# An antibody Fv against a DUF6455 domain-containing protein from Roseovarius

Target sequence: MTNVTFKKHADLVDRMANTLGVDLEEVMMEGRMTMDQLGDAVLSCTGCSCPGDCETWLAARQGSADEAPDYCRNADMLVRLREGKTA

Starting Fv, with heavy (H:) and light (L:) chains each numbered sequentially: VH: EVQLVESGGGLVQPGGSLRLSCVASGLTSSLYAMSWVRQAPGKGLEWVSAIIDFPGKIYYSDSVKGRFTISRDSSMNTLYLQMDSLRVEDTAVYFCARSKGGILLILFGLSGEFDYWGQGTLVTVSS VL: QSVVTQPPSVSAAPGQKVTISCSGGSFVIVDNYVSWYQQLPGTAPKLLIYDDDKRPSGIPDRFSGSKSGTSATLDITGLQTGDEADYYCGTFDDSRSENVFGGGTKLTVL

In silico complex, binder last:
Amino acid sequence: MTNVTFKKHADLVDRMANTLGVDLEEVMMEGRMTMDQLGDAVLSCTGCSCPGDCETWLAARQGSADEAPDYCRNADMLVRLREGKTA
Amino acid sequence: EVQLVESGGGLVQPGGSLRLSCVASGLTSSLYAMSWVRQAPGKGLEWVSAIIDFPGKIYYSDSVKGRFTISRDSSMNTLYLQMDSLRVEDTAVYFCARSKGGILLILFGLSGEFDYWGQGTLVTVSS
Amino acid sequence: QSVVTQPPSVSAAPGQKVTISCSGGSFVIVDNYVSWYQQLPGTAPKLLIYDDDKRPSGIPDRFSGSKSGTSATLDITGLQTGDEADYYCGTFDDSRSENVFGGGTKLTVL
């Protein structure tokens, strides 16, 4: 895994979170997600077979959606974070 | 609009000390890394040190480890560089610079993307 | 010794194109994003390109970045006299955990 690949998927995770109404910076500062959990979420995203579909979906949403796409491996975690829970 | 203003440069003898300040304005609540980058007269850019408030990391280049101390007063939006045991080769313009924030900062720490720079303060180390 | 290498100078006439290279080892160039900075005489550096090929807002599209193998490239087209400056690439050195800059390239518009 190159740093470039990891950074690309970190950007996708952040954009997905923002689209679902989750501010990951704030979540981290509030202690609801550890650095290991954030790294695991990004690593899980690198295992996704649909990154192109994800980018297209994110572009189509214009920054807001109620639910993640079915293929998003971080969907359950992001919903928990939106509900004020821990990761 | 983000603005960074350095101060505290001057003339100092070898072995002496100096403390630089960088006052930031226009910053939001977003996370970012603050760095010192220096440029000796007629020479290129050299990264010196960085500080990240969350998760609380400090980095130094090998050339300054043990002699320089970076710190930050977040309540005053002020970045400091305490420079001790100064050498002639530390003579340079010292710039304060900001790296882009967000979860990339949390994960990587040292992004190397310096999107805002101050105008610099000159430090001259000479007998 | 800089872990990344730039030519010390380049020149071309107004309206023409120049290419500035930033070369290094695989871990410094291939595995890490490259950024580019413009430093006009007597001023602070300004970010031109980040993440290999992205332009910040306000940077015209005649500035472009790319990366191939162990070399990153800044292309400047439609050269103007106001482009005379020093240009630096920046990246991360994994082995030292430091940000690093190339030695800089002086662009002269003749």
């Amino acid at each position: 895994m190159t740093n470039v690949t990891f950074k690309k998927h970190a950007d996708l995770v952040d954009r997905m979170a923002n689209t679902l109404g989750v501010d990951l910076e704030e979540v981290m500062m509030e202690g609801r997600m550890t650095m290991d959990q954030l790294g695991d979420a990004v690593l899980s995203c690198t295992g996704c077979s649909c990154p192109g579909d994800c980018e297209t979906w994110l572009a189509a949403r214009q920054g807001s959606a109620d639910e993640a796409p079915d293929y998003c491996r971080n969907a359950d975690m992001l919903v928990r974070l939106r509900e004020g829970k821990t990761a | 609009e983000v603005q960074l203003v350095e101060s505290g440069g001057g003339l100092v003898q070898p072995g002496g000390s100096l403390r630089l300040s960088c006052v930031a304005s226009g910053l939001t609540s977003s996370l970012y890394a603050m760095s010192w980058v220096r440029q000796a007269p007629g020479k290129g850019l050299e990264w010196v040190s960085a500080i990240i408030d969350f998760p609380g990391k400090i980095y130094y280049s090998d050339s300054v480890k043990g002699r320089f101390t970076i710190s930050r007063d977040s309540s005053m939006n002020t970045l400091y560089l305490q420079m001790d045991s100064l050498r002639v080769e530390d003579t340079a313009v010292y710039f304060c610079a900001r790296s882009k924030g967000g979860i990339l900062l949390i994960l990587f720490g040292l992004s190397g993307e310096f999107d805002y720079w101050g105008q610099g303060t000159l430090v001259t180390v000479s007998s | 010794q800089s872990v990344v290498t730039q030519p010390p100078s380049v020149s071309a006439a107004p309206g023409q194109k120049v290419t500035i290279s930033c070369s290094g080892g695989s871990f410094v160039i291939v595995d890490n994003y490259v950024s580019w900075y413009q430093q006009l005489p007597g001023t602070a550096p300004k970010l031109l390109i980040y993440d290999d090929d992205k332009r910040p807002s306000g940077i015209p599209d005649r500035f472009s970045g790319s990366k191939s193998g162990t070399s990153a490239t800044l292309d400047i087209t439609g050269l103007q006299t106001g482009d005379e400056a020093d240009y630096y690439c920046g990246t991360f050195d994994d082995s030292r955990s430091e940000n690093v800059f190339g030695g800089g390239t002086k662009l002269t518009v003749l």

All structures and binding outcomes described here were predicted by computer rather than measured.

## The heavy chain and the target's helices

The first variant changed H:glycine 102 to arginine, H:isoleucine 103 to tryptophan and L:aspartate 31 to glutamine, and was predicted to bind more weakly than the starting design. The H:Gly102 backbone had hydrogen-bonded to target Glu25, while H:Ile103 lay against Ala10, Asp14, Leu24 and Leu38. L:Asp31 had only grazed the target's N terminus. The variant could not be placed reliably, so crowding by two bulky CDR-H3 residues remained a conjecture.

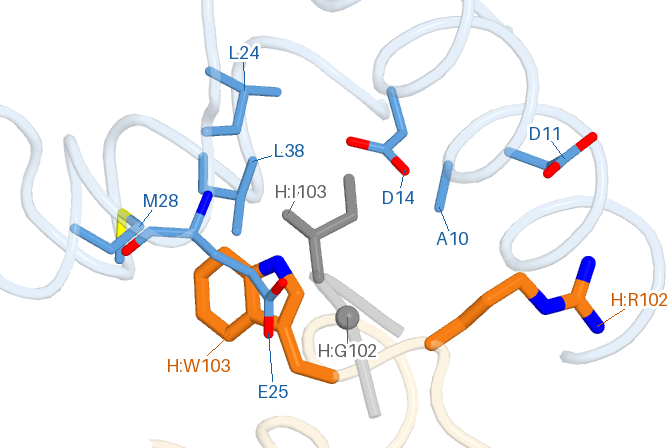
H:glycine 102 to arginine and H:isoleucine 103 to tryptophan, overlaid on the earlier pose near target Asp14, Leu24 and Glu25, with old side chains gray, new ones orange and target residues blue. These views use one predicted model apiece and draw its polar contacts as dashes; the description keeps to bonds found in a majority of the models.

Mutating H:serine 30 to arginine and L:serine 95 to arginine left predicted binding about the same. In CDR-H1, the serine's faint contact with target Glu25 gave way to arginine packing against Met29. Neither residue at L:95 engaged the target consistently. The starting design remained the parent sequence.

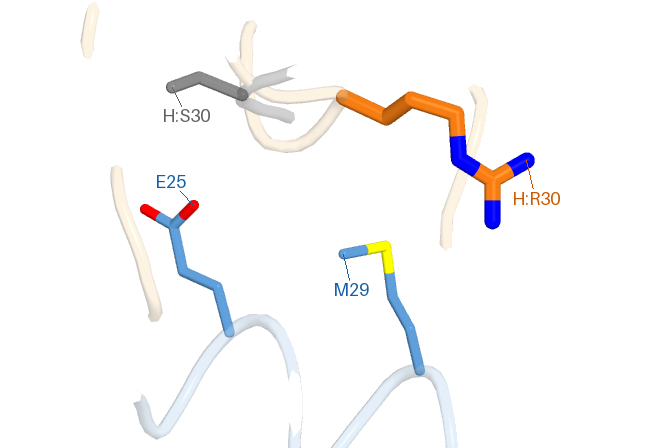
H:serine 30 to arginine, with target Glu25 and Met29.

H:serine 30 to arginine, H:glycine 102 to threonine and H:leucine 104 to alanine were together predicted to strengthen binding, and became part of the parent sequence. H:Arg30 merely brushed target Glu25, and position H:102 lost its hydrogen bond to that residue. H:Ala104 kept the leucine's contact with target Lys7, while H:Leu107 newly reached Gly39 and Val42. A smaller residue at H:104 may have let the loop settle further into the helical face.

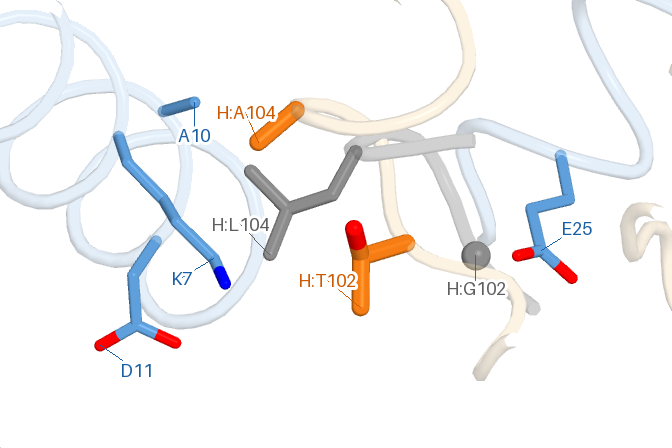
H:leucine 104 to alanine and H:glycine 102 to threonine, with target Lys7, Ala10, Asp11 and Glu25.

The next variant, H:leucine 105 to arginine with L:phenylalanine 92 to tyrosine, was predicted to bind more tightly and was carried forward. Neither original residue had made a lasting contact. H:Arg105 formed a salt bridge with target Asp11 and leaned against Lys7, whereas L:Tyr92 only skimmed Asn3. H:Ala104 shifted from target Lys7 to Ala10 and Leu38. The salt bridge plausibly outweighed the repulsion between arginine and lysine.

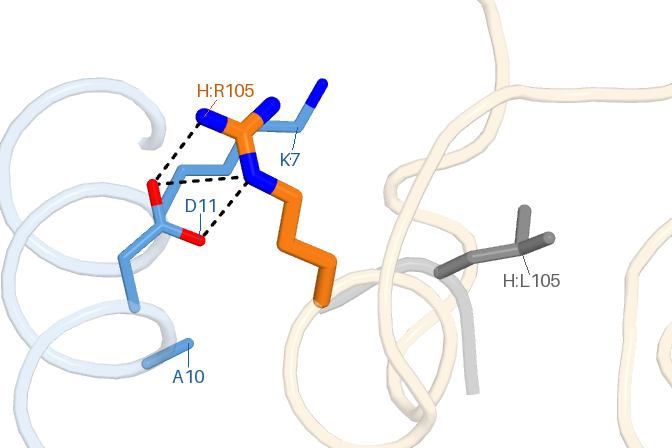
H:leucine 105 to arginine, with target Lys7, Ala10 and Asp11.

## The surrounding loops

Predicted binding hardly changed with H:arginine 30 to serine and L:aspartate 94 to asparagine, and the parent sequence was kept. Position H:30 lost a backbone hydrogen bond to target Glu25, although H:Tyr32 gained contact there. L:Asn94 preserved the aspartate's hydrogen bond to target Asn3, suggesting that this bond needed no charge.

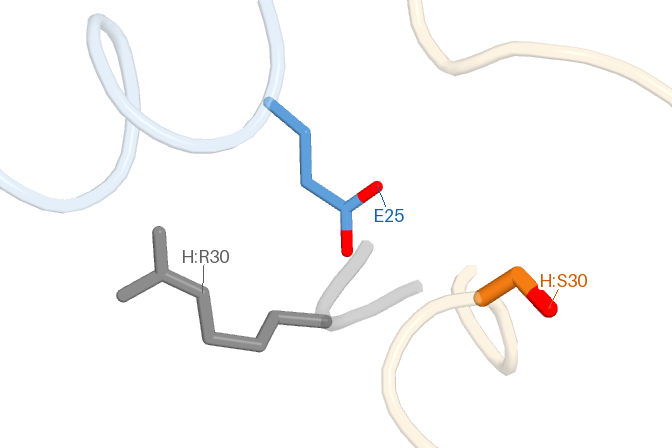
H:arginine 30 to serine beside target Glu25, with the earlier binder overlaid on the new pose.

H:proline 55 to isoleucine and L:tyrosine 33 to proline were predicted to weaken binding greatly. In CDR-H2, isoleucine touched target Met35 as proline had. In CDR-L1, however, the tyrosine had rested against target Val4 and Lys7, and proline reached neither. Losing that broad aromatic surface was the likelier cause, though moving prolines could also have reshaped either loop.

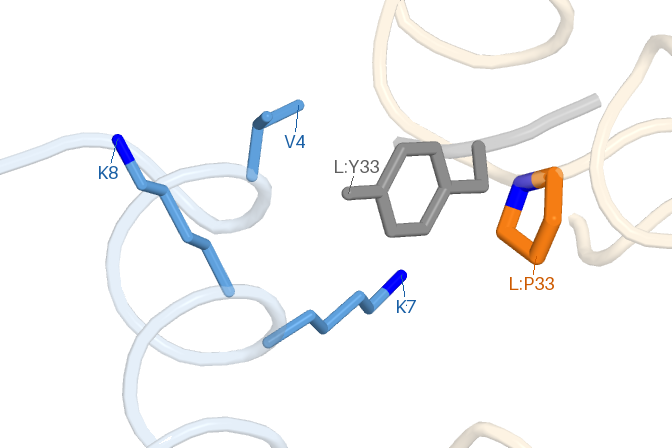
L:tyrosine 33 to proline, with target Val4, Lys7 and Lys8.

## CDR-H3 and its neighbours

With H:isoleucine 106 to serine and H:serine 111 to aspartate, the Fv was predicted to bind more tightly, and both mutations entered the parent sequence. Position H:106 had no consistent contact before or after. H:Ser111 had scarcely reached target Lys7, but aspartate formed a salt bridge with it. This probably suited a site where the lysine also lay close to the positive H:Arg105.

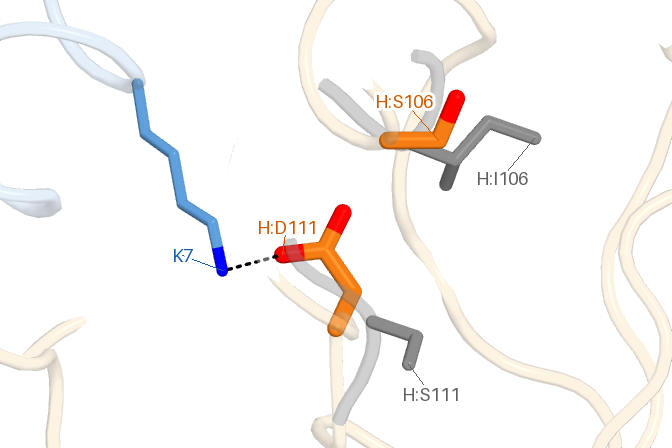
H:serine 111 to aspartate and H:isoleucine 106 to serine, with target Lys7.

Changing H:isoleucine 103 to proline and H:leucine 107 to valine was predicted to strengthen binding, giving a new parent sequence. Where isoleucine had met target Met28 and Leu38, proline lay against Leu24 and Glu25. Valine retained the leucine's contacts with target Met35 and Leu38 and added Gly39. H:Thr102 gained a hydrogen bond to target Asp14, and H:Ala104 reached Val13. The compact side chains may have improved the fit, with proline also restraining the backbone.

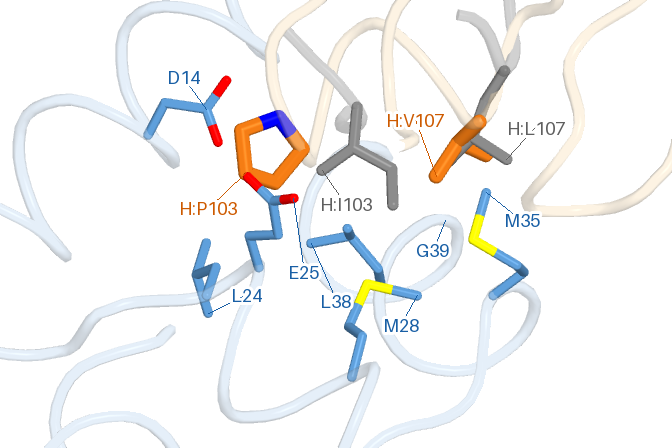
H:isoleucine 103 to proline and H:leucine 107 to valine, with target Leu24, Glu25, Met35, Leu38 and Gly39.

A variant combining H:proline 55 to glycine, H:alanine 104 to leucine and L:aspartate 31 to asparagine was predicted to bind far more weakly. H:Gly55 nearly lost target Met35, while L:Asn31 kept the packing against Thr2 and the backbone hydrogen bonds to Asn3 and Val4. H:Leu104 touched more of the target than alanine had, but lacked its backbone hydrogen bond to Asp14, and the H:Thr102 bond to Asp14 vanished too. The larger side chain may have wedged the loop away from these polar contacts.

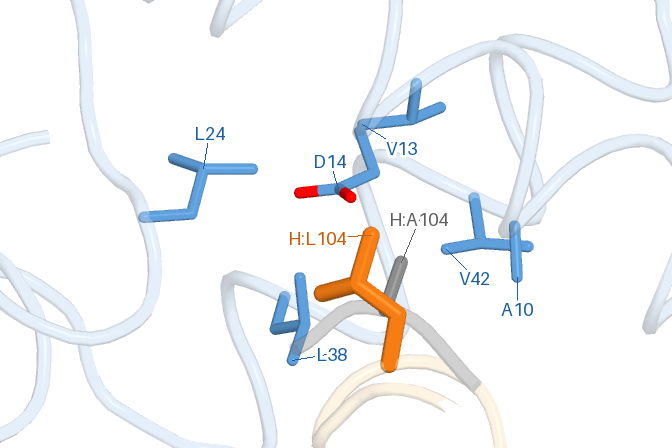
H:alanine 104 to leucine, with target Ala10, Val13, Asp14, Leu24 and Leu38.

H:phenylalanine 54 to leucine, H:threonine 102 to arginine and H:leucine 110 to glutamate were likewise predicted to weaken binding sharply. H:Leu54 reached target Met28 and Met29 but missed Met35, which the phenyl ring had also covered. H:Arg102 traded the hydrogen bond to target Asp14 for a salt bridge with Asp11, and H:110 stayed at the fringe of Lys7. H:Ser29 and H:Arg30 lost their hydrogen bonds to target Glu25. The new salt bridges, including one from H:Arg30 to target Asp23, apparently could not offset these losses.

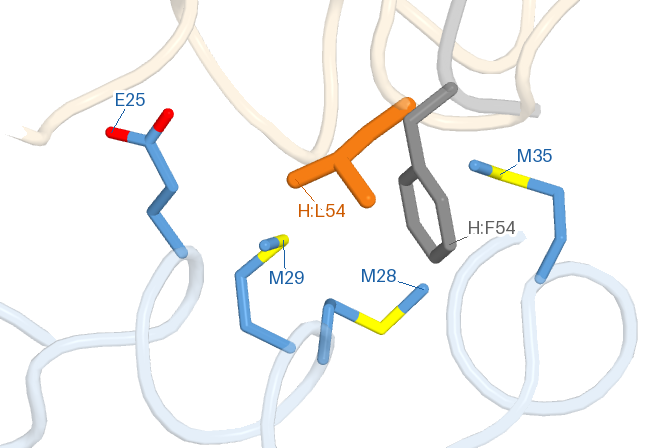
H:phenylalanine 54 to leucine, with target Met28, Met29 and Met35.

Weaker binding was predicted for H:proline 103 to arginine with H:aspartate 111 to asparagine. The arginine left target Leu24, spread across Met28, Met35 and Leu38, and paired with Glu25, which lost its hydrogen bonds to H:Ser29 and H:Arg30. Neutral H:Asn111 gave up the salt bridge to target Lys7. Either the rearrangement around Glu25 or the missing charge could have been responsible.

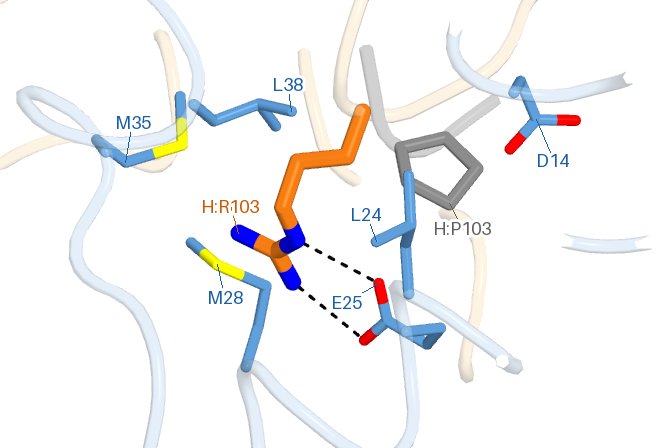
H:proline 103 to arginine, with target Leu24, Glu25, Met28, Met35 and Leu38.

H:alanine 104 to glycine and H:arginine 105 to leucine produced a variant predicted to bind much more weakly. Without the methyl group, H:104 lost target Ala10 and Val13 and only grazed Met35 and Leu38. Its backbone hydrogen bond to Asp14 also disappeared. H:Leu105 touched target Ala10 but could not pair with Asp11. Together with the leucine variant at H:104, this suggested a cavity sized for about one methyl group.

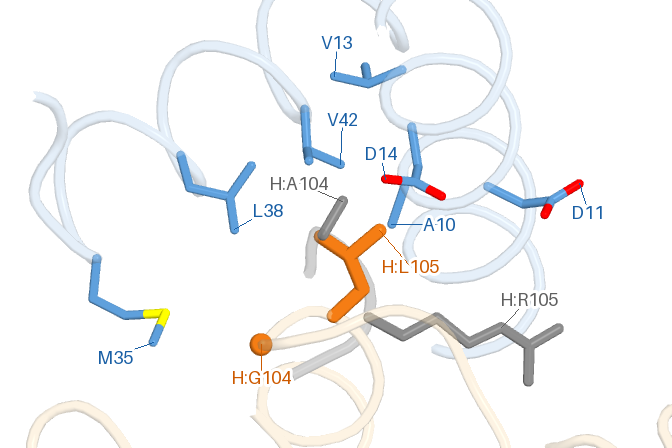
H:alanine 104 to glycine and H:arginine 105 to leucine, with target Ala10, Asp11, Val13, Asp14 and Leu38.

## The target's N terminus and adjoining helix

Mutating L:aspartate 31 to glutamate and L:tyrosine 33 to alanine was predicted to weaken binding markedly. L:Glu31 still touched target Thr2 but lost the backbone hydrogen bonds to Asn3 and Val4. L:Ala33 was too short to replace the ring against target Val4 and Lys7. Both changes probably loosened the light chain's hold on this segment.

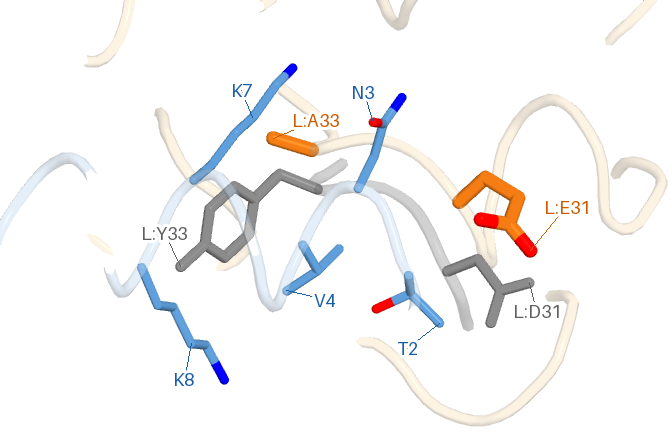
L:aspartate 31 to glutamate and L:tyrosine 33 to alanine, with target Thr2, Asn3, Val4 and Lys7.

The variant with H:arginine 105 to isoleucine and L:tyrosine 33 to leucine was predicted to bind far more weakly. H:Ile105 lay against target Lys7 and Ala10 but offered Asp11 no counter-charge. L:Leu33 preserved the tyrosine's contacts with target Val4 and Lys7, and that lysine gained salt bridges to H:Glu113 and L:Asp51. The lost pairing with Asp11 was the clearest explanation, though leucine may also have been a poor substitute for a flat ring.

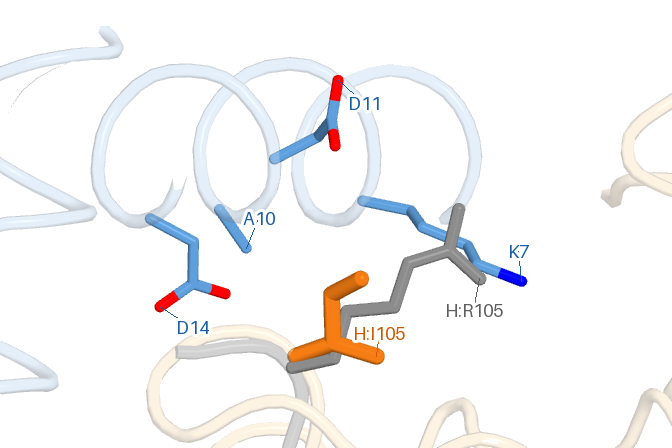
H:arginine 105 to isoleucine, with target Lys7, Ala10, Asp11 and Asp14.

H:proline 103 to tyrosine and L:asparagine 32 to threonine were predicted to weaken binding. H:Tyr103 kept target Glu25 but lost Leu24, and the hydrogen bonds from H:Ser29 to Glu25 and from H:Thr102 to Asp14 broke. L:Thr32 still touched target Asn3, without the asparagine's hydrogen bond. Like tryptophan and arginine before it, tyrosine may have been too large for H:103.

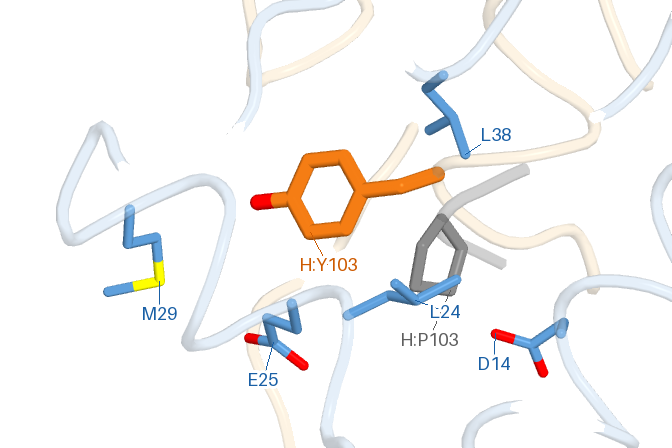
H:proline 103 to tyrosine, with target Asp14, Leu24 and Glu25.

With L:tyrosine 33 to glutamine and L:aspartate 94 to tyrosine, the Fv was predicted to bind much more weakly. L:Gln33 retained target Lys7 but lost Val4. L:Tyr94 kept a hydrogen bond to target Asn3 and added packing against it. The missing nonpolar contact with Val4 therefore seemed the more probable cause.

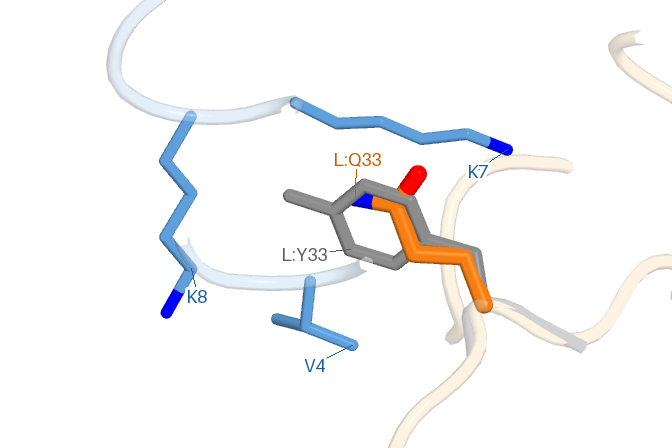
L:tyrosine 33 to glutamine, with target Val4, Lys7 and Lys8.

H:alanine 104 to isoleucine with H:arginine 105 to leucine was predicted to weaken binding greatly. H:Ile104 touched target Asp14 and Leu38 but lost Ala10, Val13 and the backbone hydrogen bond. H:Leu105 met target Lys7 and Ala10 without the Asp11 salt bridge, and H:Phe54 lost Met29 and Met35. The branched residue at H:104 may have displaced the loop just as its charged anchor was removed.

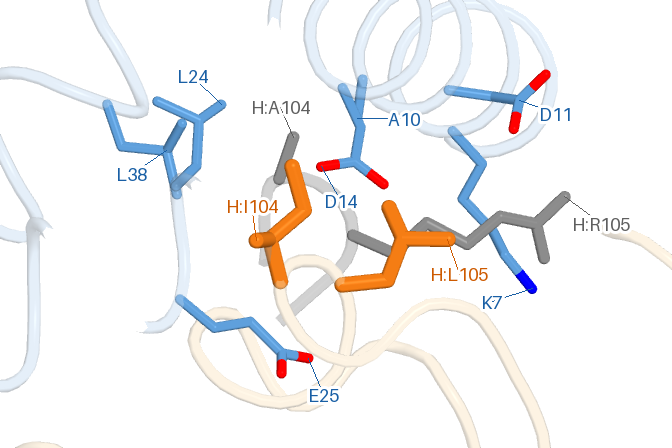
H:alanine 104 to isoleucine and H:arginine 105 to leucine, with target Lys7, Ala10, Asp11, Asp14 and Leu38.

## The interface as a whole

The best design was the parent sequence established by H:isoleucine 103 to proline and H:leucine 107 to valine. It also carried H:Arg30, H:Thr102, H:Ala104, H:Arg105, H:Ser106, H:Asp111 and L:Tyr92. Its interface was modelled with confidence, and it was predicted to bind far more tightly than the starting Fv.

Final sequence: VH: EVQLVESGGGLVQPGGSLRLSCVASGLTSRLYAMSWVRQAPGKGLEWVSAIIDFPGKIYYSDSVKGRFTISRDSSMNTLYLQMDSLRVEDTAVYFCARSKGTPARSVFGLDGEFDYWGQGTLVTVSS VL: QSVVTQPPSVSAAPGQKVTISCSGGSFVIVDNYVSWYQQLPGTAPKLLIYDDDKRPSGIPDRFSGSKSGTSATLDITGLQTGDEADYYCGTYDDSRSENVFGGGTKLTVL

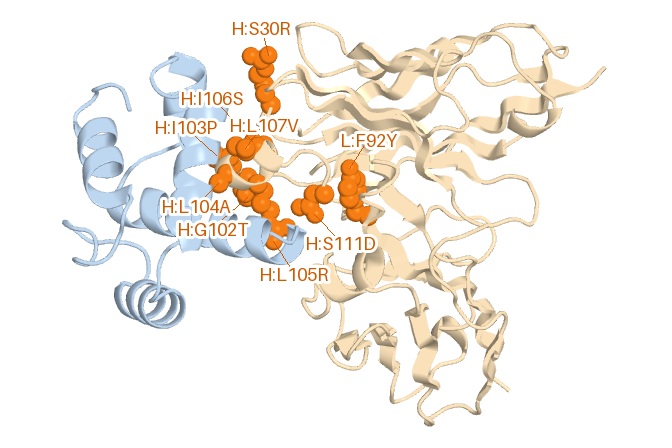
The final complex, with the target pale blue, the binder pale orange and side chains that differ from the start as orange spheres.

Every variant combined mutations, so preferences at single positions remained inferences. Against the target's hydrophobic patch of Ala10, Val13, Leu24, Met35 and Leu38, the predictions favored a compact CDR-H3 with H:Pro103, H:Ala104 and H:Val107. Beside it, they favored a small polar H:Thr102 for target Asp14, a positive H:Arg105 for Asp11 and a negative H:Asp111 for Lys7. Further out, they favored H:Phe54 and H:Pro55 over the target's methionines, CDR-H1 hydrogen bonds to Glu25, CDR-L1 hydrogen bonds to Asn3 and Val4, and the L:Tyr33 ring against Val4 and Lys7.

The predictions argued against bulky residues at H:102 and H:103, glycine or large aliphatic residues at H:104, hydrophobic replacements for H:Arg105, and loss of the ring at L:33. Extra contacts were worth little when they came at the expense of the loop's close fit and its hydrogen bonds.